Substitutions in a minibinder against an archaeal DUF3795 protein

The target was a DUF3795 domain-containing protein, or possibly one domain of it, from a Candidatus Lokiarchaeota archaeon.

Target sequence: MDLNQYKGLDLVTYCGLWCGACPSFHRGRCKGCRTTENKNPKKKKCGYGIRKCCKDRGIEYCGQCDAYPCSKINRLITSQKGRKEYDYRHNIPQNFQMIKKEGFEKWLQYQQEKWKCGQCGGHGVFYNLICWECKNPVEL

Starting binder sequence: DLIIIIIIILKRNRPVLLEALEELFEEEADDDDDDGGPDSPKSRRRRRRINLLHQIRRALREGDEEAVIKYFIEYLKAFIKAIN

A model of the two together, with the target as the first chain:
Amino acid sequence: MDLNQYKGLDLVTYCGLWCGACPSFHRGRCKGCRTTENKNPKKKKCGYGIRKCCKDRGIEYCGQCDAYPCSKINRLITSQKGRKEYDYRHNIPQNFQMIKKEGFEKWLQYQQEKWKCGQCGGHGVFYNLICWECKNPVEL
Amino acid sequence: DLIIIIIIILKRNRPVLLEALEELFEEEADDDDDDGGPDSPKSRRRRRRINLLHQIRRALREGDEEAVIKYFIEYLKAFIKAIN
């Protein structure tokens, strides 16, 4: 998938994740959380209530919230603790720390490089921890 | 004798089954939209299902078809409990 059409916050979730590493995004099952184009009912809203919370508060993501980290984001951060497939969620605090310290654009570049496949230059994805294009394992 | 037929099918279709298993992993993992917290019954049941999928993957890669059958039956039982 060509990600160059996406700008700024387009592929950044309200909970501090990058959609470029999401297999549901690459499969077309999810169009991201900042769009109205989702047809799958599960993807039209956030099951953790974070999208609505951010929209109601007028913030771009949870890291901007005065109450961060609250119980909503902590449920996501701690989900499936100890499983490598879910480290992308466990790393949300480090994502927001890097955005605060290095800036949003530097963090976005870091995400793109972190998930880049070392074999073919394609997109590594979470859960299976493989490259979407060549299917080789990705190192984290 | 049905078990023998199933074992033959698993042996002959191992690459296709591994590919299907990877898609099942994605769907099982991505459906975690209401967790109730790390110690909740829902979270523990999902963790068990994911553990079973890992065991099925390992058994498929090792060619242990009897283990594949055993763990897939356990997975189906756990899945049925989750939707009831």

Every structure and outcome described here is a computed prediction rather than a laboratory measurement.

Relative to the starting binder, the first parent, E26N was predicted to bind worse. In the binder's first helix, E26 had rested against target P23 and formed a salt bridge with target R27. The variant could not be placed reliably on the target, perhaps because asparagine is shorter and has no charge to pair with arginine.

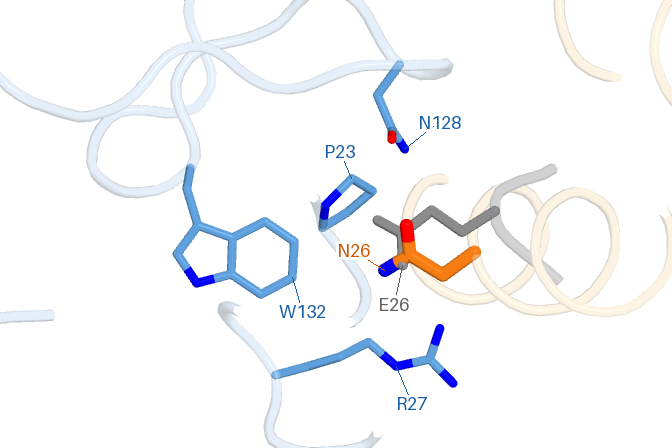
E26N beside target P23, R27, N128 and W132, with the old side chain in gray, the new one in orange and target residues in blue. Dashes in these pictures mark polar contacts in a single prediction; some don't hold up in repeat predictions, and the text doesn't count them.

By the model's reckoning, E22L+F25E+R46L was a much weaker binder than the parent. Binder E22 had hydrogen-bonded to target N128, F25 had grazed the same residue, and R46, in the second helix, had no consistent partner. Leucine cannot supply a side-chain hydrogen bond, but the variant had no dependable bound structure, and no single substitution could be blamed.

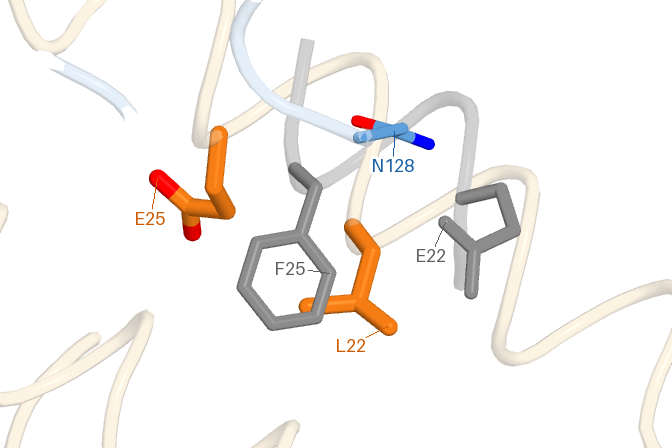
E22L and F25E near target N128, with the variant laid onto the parent's pose.

With I50D, predicted binding became much worse. In the binder's second helix, I50 had lain against target R83 and Y86. A short, charged aspartate is a poor replacement for that nonpolar surface, even near an arginine, which may explain why the complex became uncertain.

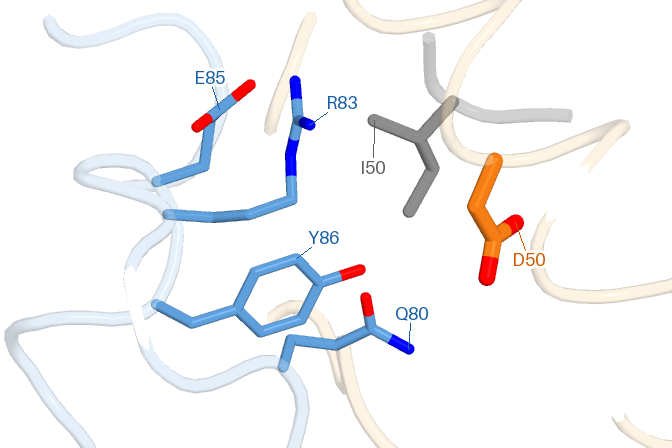
I50D overlaid on the parent's pose, near target Q80, R83, E85 and Y86.

Compared with the parent, H54F was predicted to bind better. One turn beyond I50, binder H54 had hydrogen-bonded to target E85, whereas phenylalanine nestled against target R83, E85 and Y86. Broad contact with this loop was apparently worth more than the polar bond. Elsewhere, binder E22 exchanged its hydrogen bonds to target N128 for a salt bridge to K135. This variant became the parent.

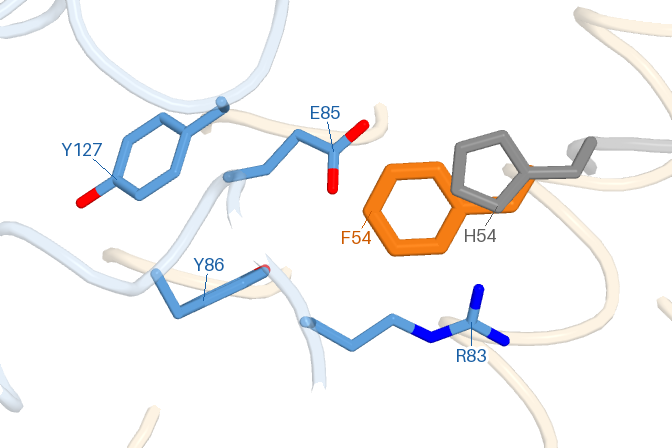
H54F among target R83, E85, Y86 and Y127.

The model rated D30N a much weaker binder than the parent. Late in the first helix, binder D30 had hydrogen-bonded to target S24 and formed salt bridges with target R29 and K43. The variant had no well-defined position on the target. Since asparagine keeps nearly the same shape, the missing negative charge was the likely cause.

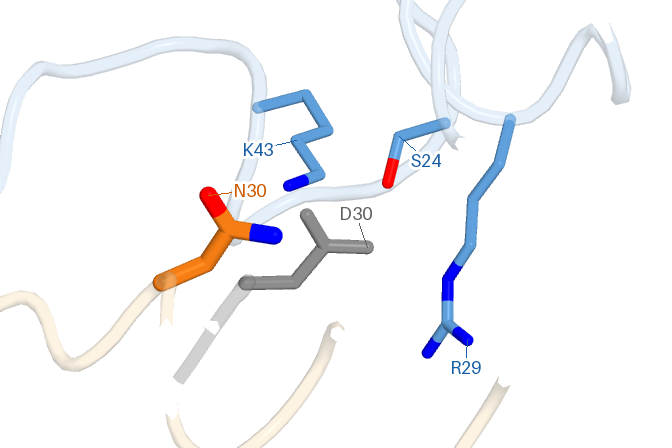
D30N with target S24, R29 and K43.

For I50K, computed binding got worse. In this parent, binder I50 leaned on target Q80, while the lysine only brushed Q80 and Y86. Binder E22 and D30 also lost salt bridges to target K135 and R29, respectively, though other polar contacts appeared. Together with I50D, this suggested that neither charge suited position 50.

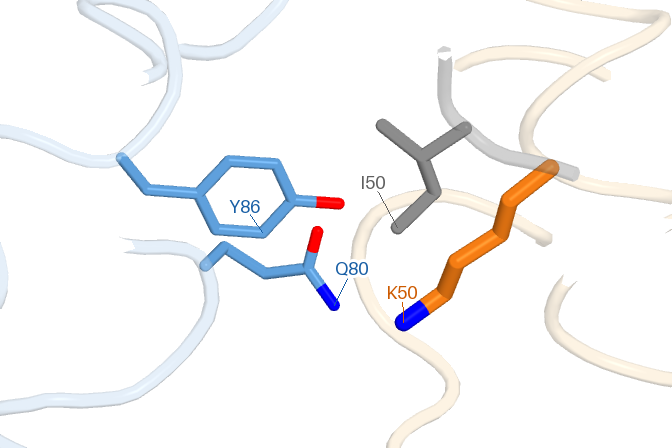
I50K beside target Q80 and Y86.

Relative to the parent, D30Y was expected to bind far worse. Tyrosine can form hydrogen bonds, but it is bulky and cannot replace the aspartate's salt bridges to target R29 and K43. No reliable complex emerged, again consistent with a need for negative charge here.

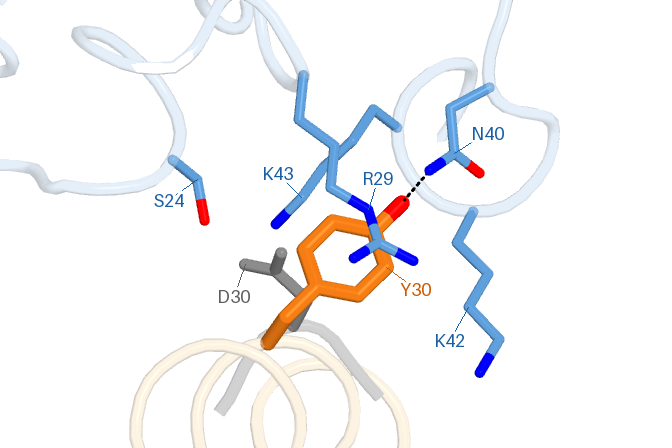
D30Y near target S24, R29, N40, K42 and K43.

By the model's estimate, P38E was about as good a binder as the parent. In the loop between the binder's first and second helices, P38 had grazed target R75, and glutamate made similarly faint contact with target T78, S79 and Q80. The added charge found no firm partner, and the parent was retained.

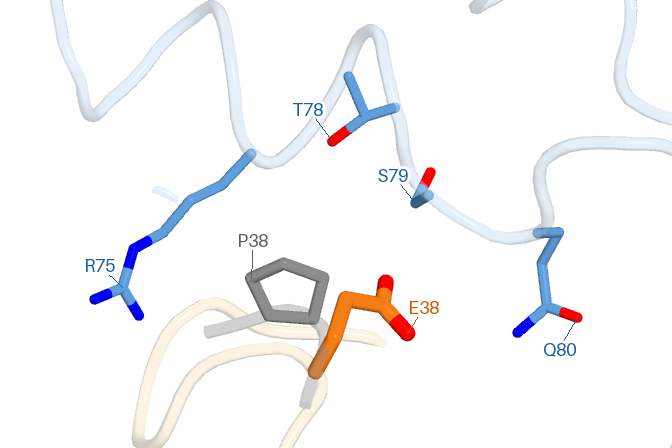
P38E with target R75, T78, S79 and Q80.

When it came to D30F, predicted binding declined. The ring lay against target K42 and K43, but the aspartate's salt bridges and hydrogen bond were gone, and binder D34 lost contact with target G47, Y48 and R75. Packing against lysines seemed an incomplete substitute for pairing with their charge. The contacts did not explain why phenylalanine cost less than asparagine or tyrosine.

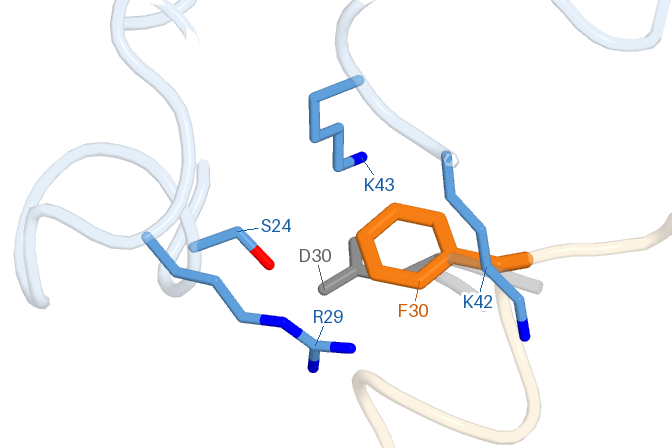
D30F beside target S24, R29, K42 and K43.

Against the parent, E23A+D30S+R57Y was expected to bind much worse. Binder E23 had formed a salt bridge with target R27, and D30 with target R29 and K43. Binder R57, in the second helix, had paired with target E85 and hydrogen-bonded to N128 and the backbone of Y127. Each substitution removed a complementary charge, so the failure to find a credible complex could not be assigned to one of them.

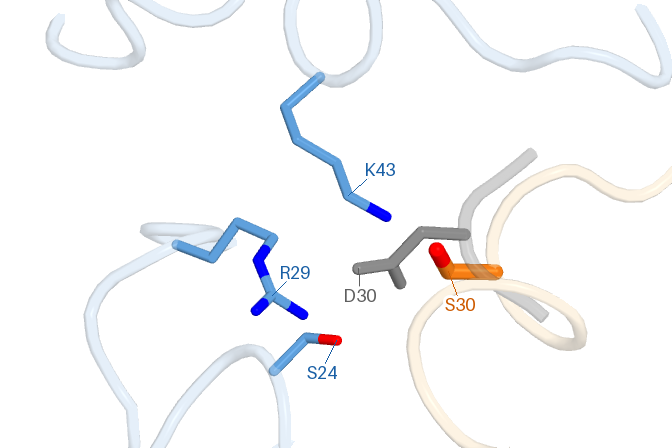
D30S near target S24, R29 and K43, with the variant superimposed on the parent's pose.

The model judged R47P a much weaker binder than the parent. Binder R47 had only skimmed target Q80, so its contacts hardly explained the size of the loss or the uncertain placement of the variant. Proline lacks the backbone hydrogen needed for helical bonding and may have distorted the second helix, which carried I50, N51 and F54.

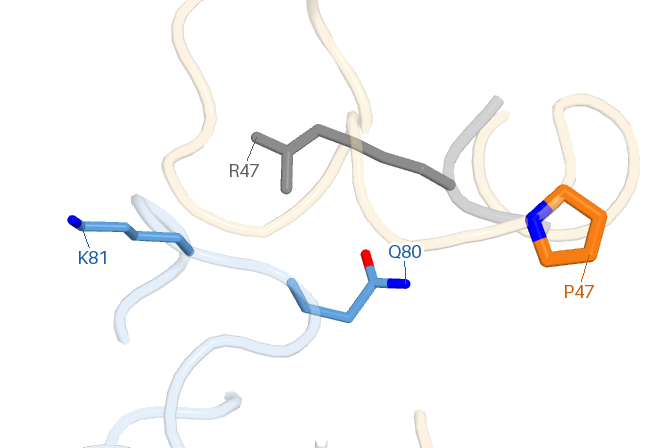
R47P laid onto the parent's pose beside target Q80 and K81.

With N51E, modelled binding got worse. Binder N51 had hydrogen-bonded to target R83, and glutamate turned this into a salt bridge. Binder E27 also gained a salt bridge with target R29, so the contacts gave no clear reason for the decline. An extra charge pair did not guarantee a better prediction.

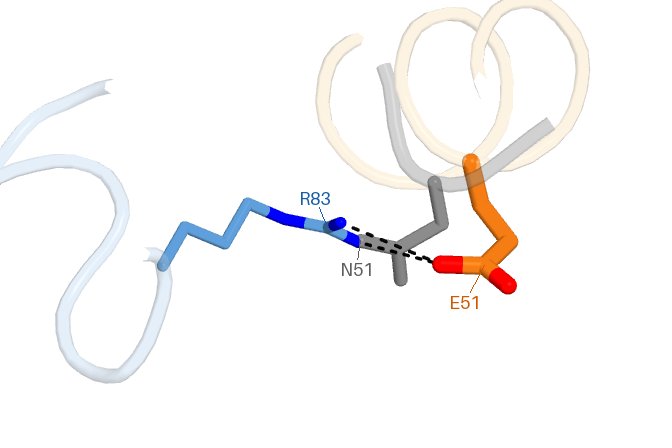
N51E next to target R83.

Relative to the parent, G37P was expected to bind better. This binder loop residue had lightly touched target R75 as glycine and had no steady partner as proline. Any benefit was presumably indirect, perhaps from stiffening the loop. Binder E22 gained a salt bridge to target R27 and binder A29 gained contacts with target Y86 and R89, while binder D31 lost its salt bridge to target K42. G37P joined H54F in the parent.

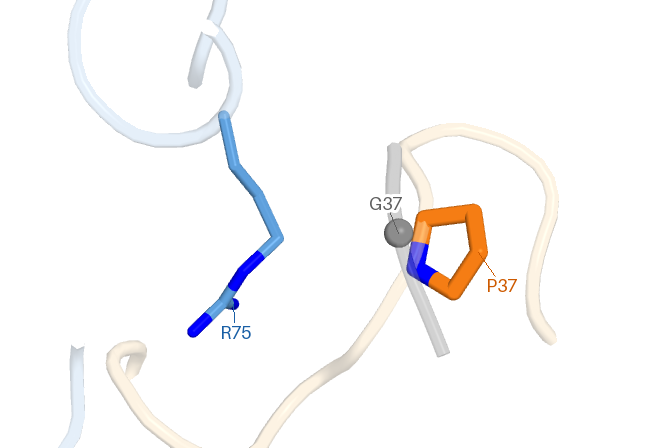
G37P near target R75.

By the model's reckoning, A29H+D31E+D34E was a weaker binder than the parent. All of these positions lay toward the end of the first helix. Histidine kept the alanine's packing on target Y86 and Y127 but not its backbone hydrogen bond to R89. E31 merely grazed target K42, and position 34 remained without a steady partner. Binder R47 and I50 also lost contacts with the target loop bearing Q80 and R83, which may have contributed.

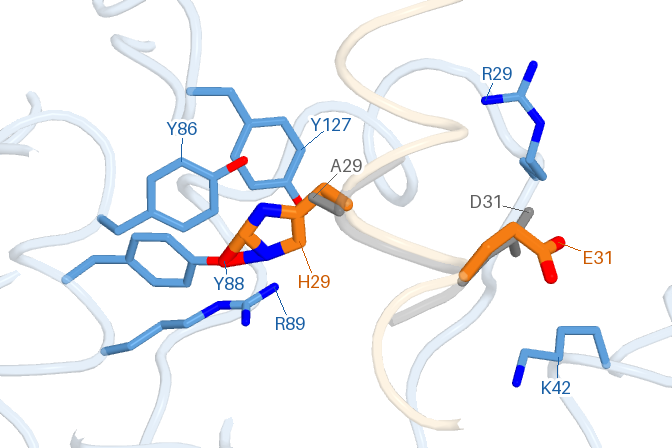
A29H and D31E with target R29, K42, Y86, Y88, R89 and Y127.

For A29H+D33G+D34E, predicted binding improved. H29 now hydrogen-bonded to target Y86 as well as packing against Y86 and Y127. Glycine gave up the contacts of binder D33 with target G47 and Y48 but kept a backbone hydrogen bond to R75. E34 reached target G47 and formed a salt bridge with K45.

This variant differed from the preceding one only in having D33G and keeping D31. Removing the side chain at 33 may have let E34 approach the target, but the comparison could not separate a benefit of D33G from a cost of D31E. All three substitutions were carried into the parent.

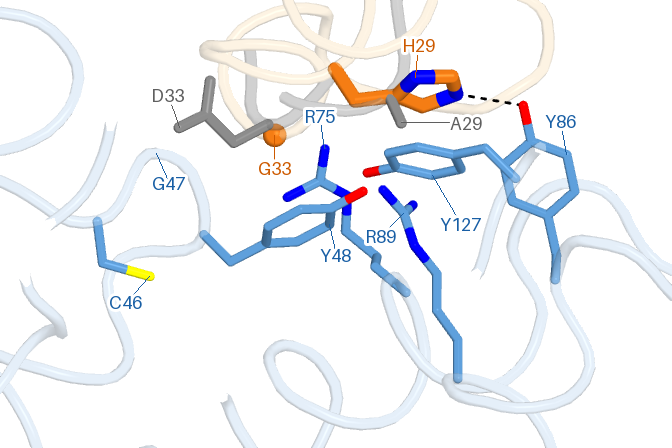
D33G and A29H with target C46, G47, Y48, R75, Y86, R89 and Y127.

Compared with this parent, E26R was predicted to bind far worse. Binder E26 now lay against target P23, hydrogen-bonded to S24 and formed salt bridges with R27 and R29. Arginine would put a positive charge beside those target arginines, and the variant could not be confidently placed. As with E26N, the result pointed to a need for an acidic side chain.

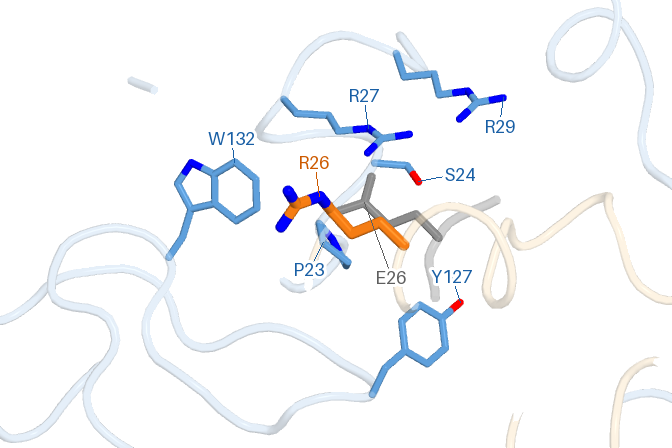
E26R among target P23, S24, R27, R29, Y127 and W132.

The model ranked D30E+D32E+I50Q as a much weaker binder than the parent. Binder E30 kept the salt bridges to target R29 and K43, but packed on Y127 instead of K42 and K43. E32 kept the salt bridge to target R89 but lost the aspartate's hydrogen bond and packing with Y48. Q50 gained a hydrogen bond to target Q80. Longer acids may have fitted poorly despite retaining their charge, although a cost of I50Q could not be excluded.

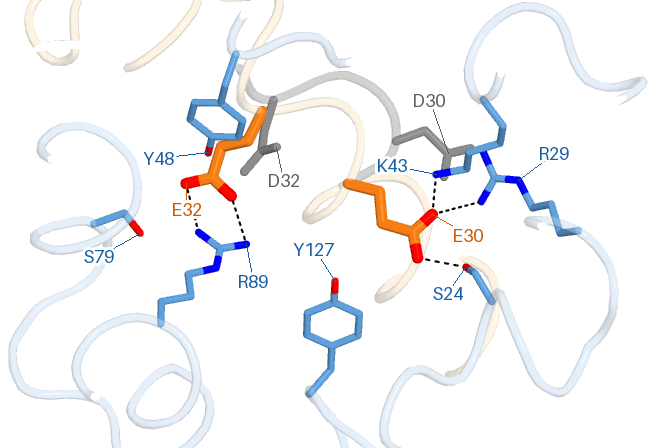
D30E and D32E with target S24, R29, K43, Y48, S79, R89 and Y127.

When P38E was made in this parent, computed binding stayed about where it was. Neither proline nor glutamate made steady contact with the target, which fitted the earlier tolerance at this binder loop position. The substitution was not kept.

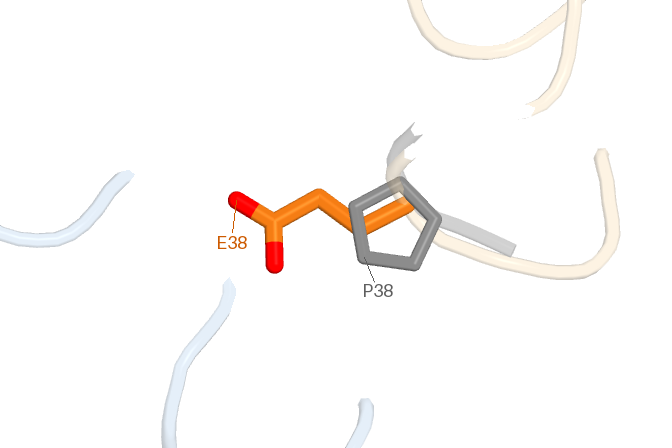
P38E, with no target residue close enough to be drawn.

Relative to the parent, E22P+E34A+I50M was expected to bind much worse. P22 lost the glutamate's salt bridges to target R27 and K135 and its packing on I130, and A34 lost the salt bridge to target K45. M50, like the isoleucine in this parent, made only glancing contact. The binder also shifted on the target. Lost charge pairs and a proline within the first helix were plausible causes, but none was isolated.

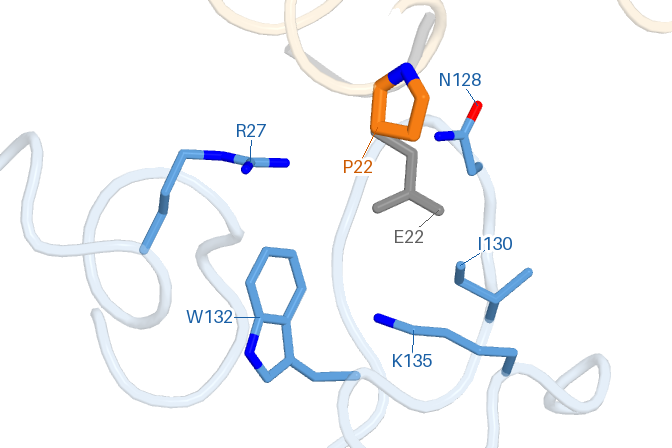
E22P near target R27, N128, I130, W132 and K135.

The best design overall carried A29H+D33G+D34E+G37P+H54F. It was predicted to bind far better than the starting binder, with a confidently modelled interface.

Final binder sequence: DLIIIIIIILKRNRPVLLEALEELFEEEHDDDGEDGPPDSPKSRRRRRRINLLFQIRRALREGDEEAVIKYFIEYLKAFIKAIN

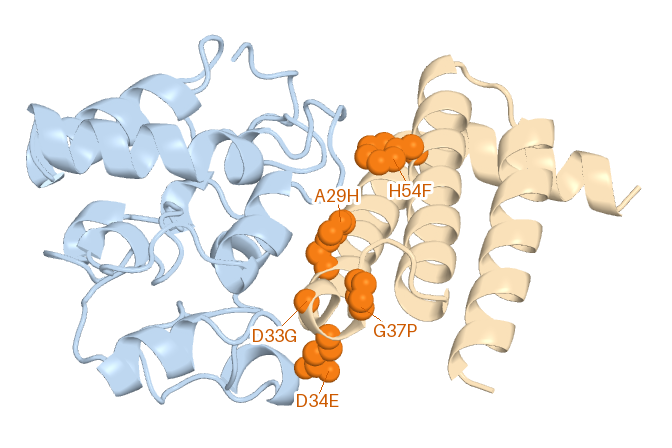
The whole final complex, with the target in pale blue, the binder in pale orange and side chains that differ from the start as orange spheres.

The predictions favored an acidic first helix facing the target's arginines and lysines. The clearest preferences were for binder E26, against target S24, R27 and R29, and binder D30, against target R29 and K43. Binder E19, E22 and E23 also paired with target R27, while binder D31, D32 and E34 paired with target K42, R89 and K45, respectively, although none of these was tested alone. Binder H29, against target Y86 and Y127, and the small G33 were favored as part of a combination with E34.

On the second helix, the predictions favored an aromatic ring at 54 against the target loop bearing R83, E85 and Y86, an uncharged isoleucine at 50, and a neutral asparagine at 51 to hydrogen-bond with target R83. The best design also retained R57 opposite target E85. In the connecting loop, proline was favored at 37, and 38 accepted either proline or glutamate. The changes to avoid, by these predictions, were removing or reversing the charge at 26, removing it at 30, adding charge at 50 or 51, and placing proline within a binding helix, as at 47.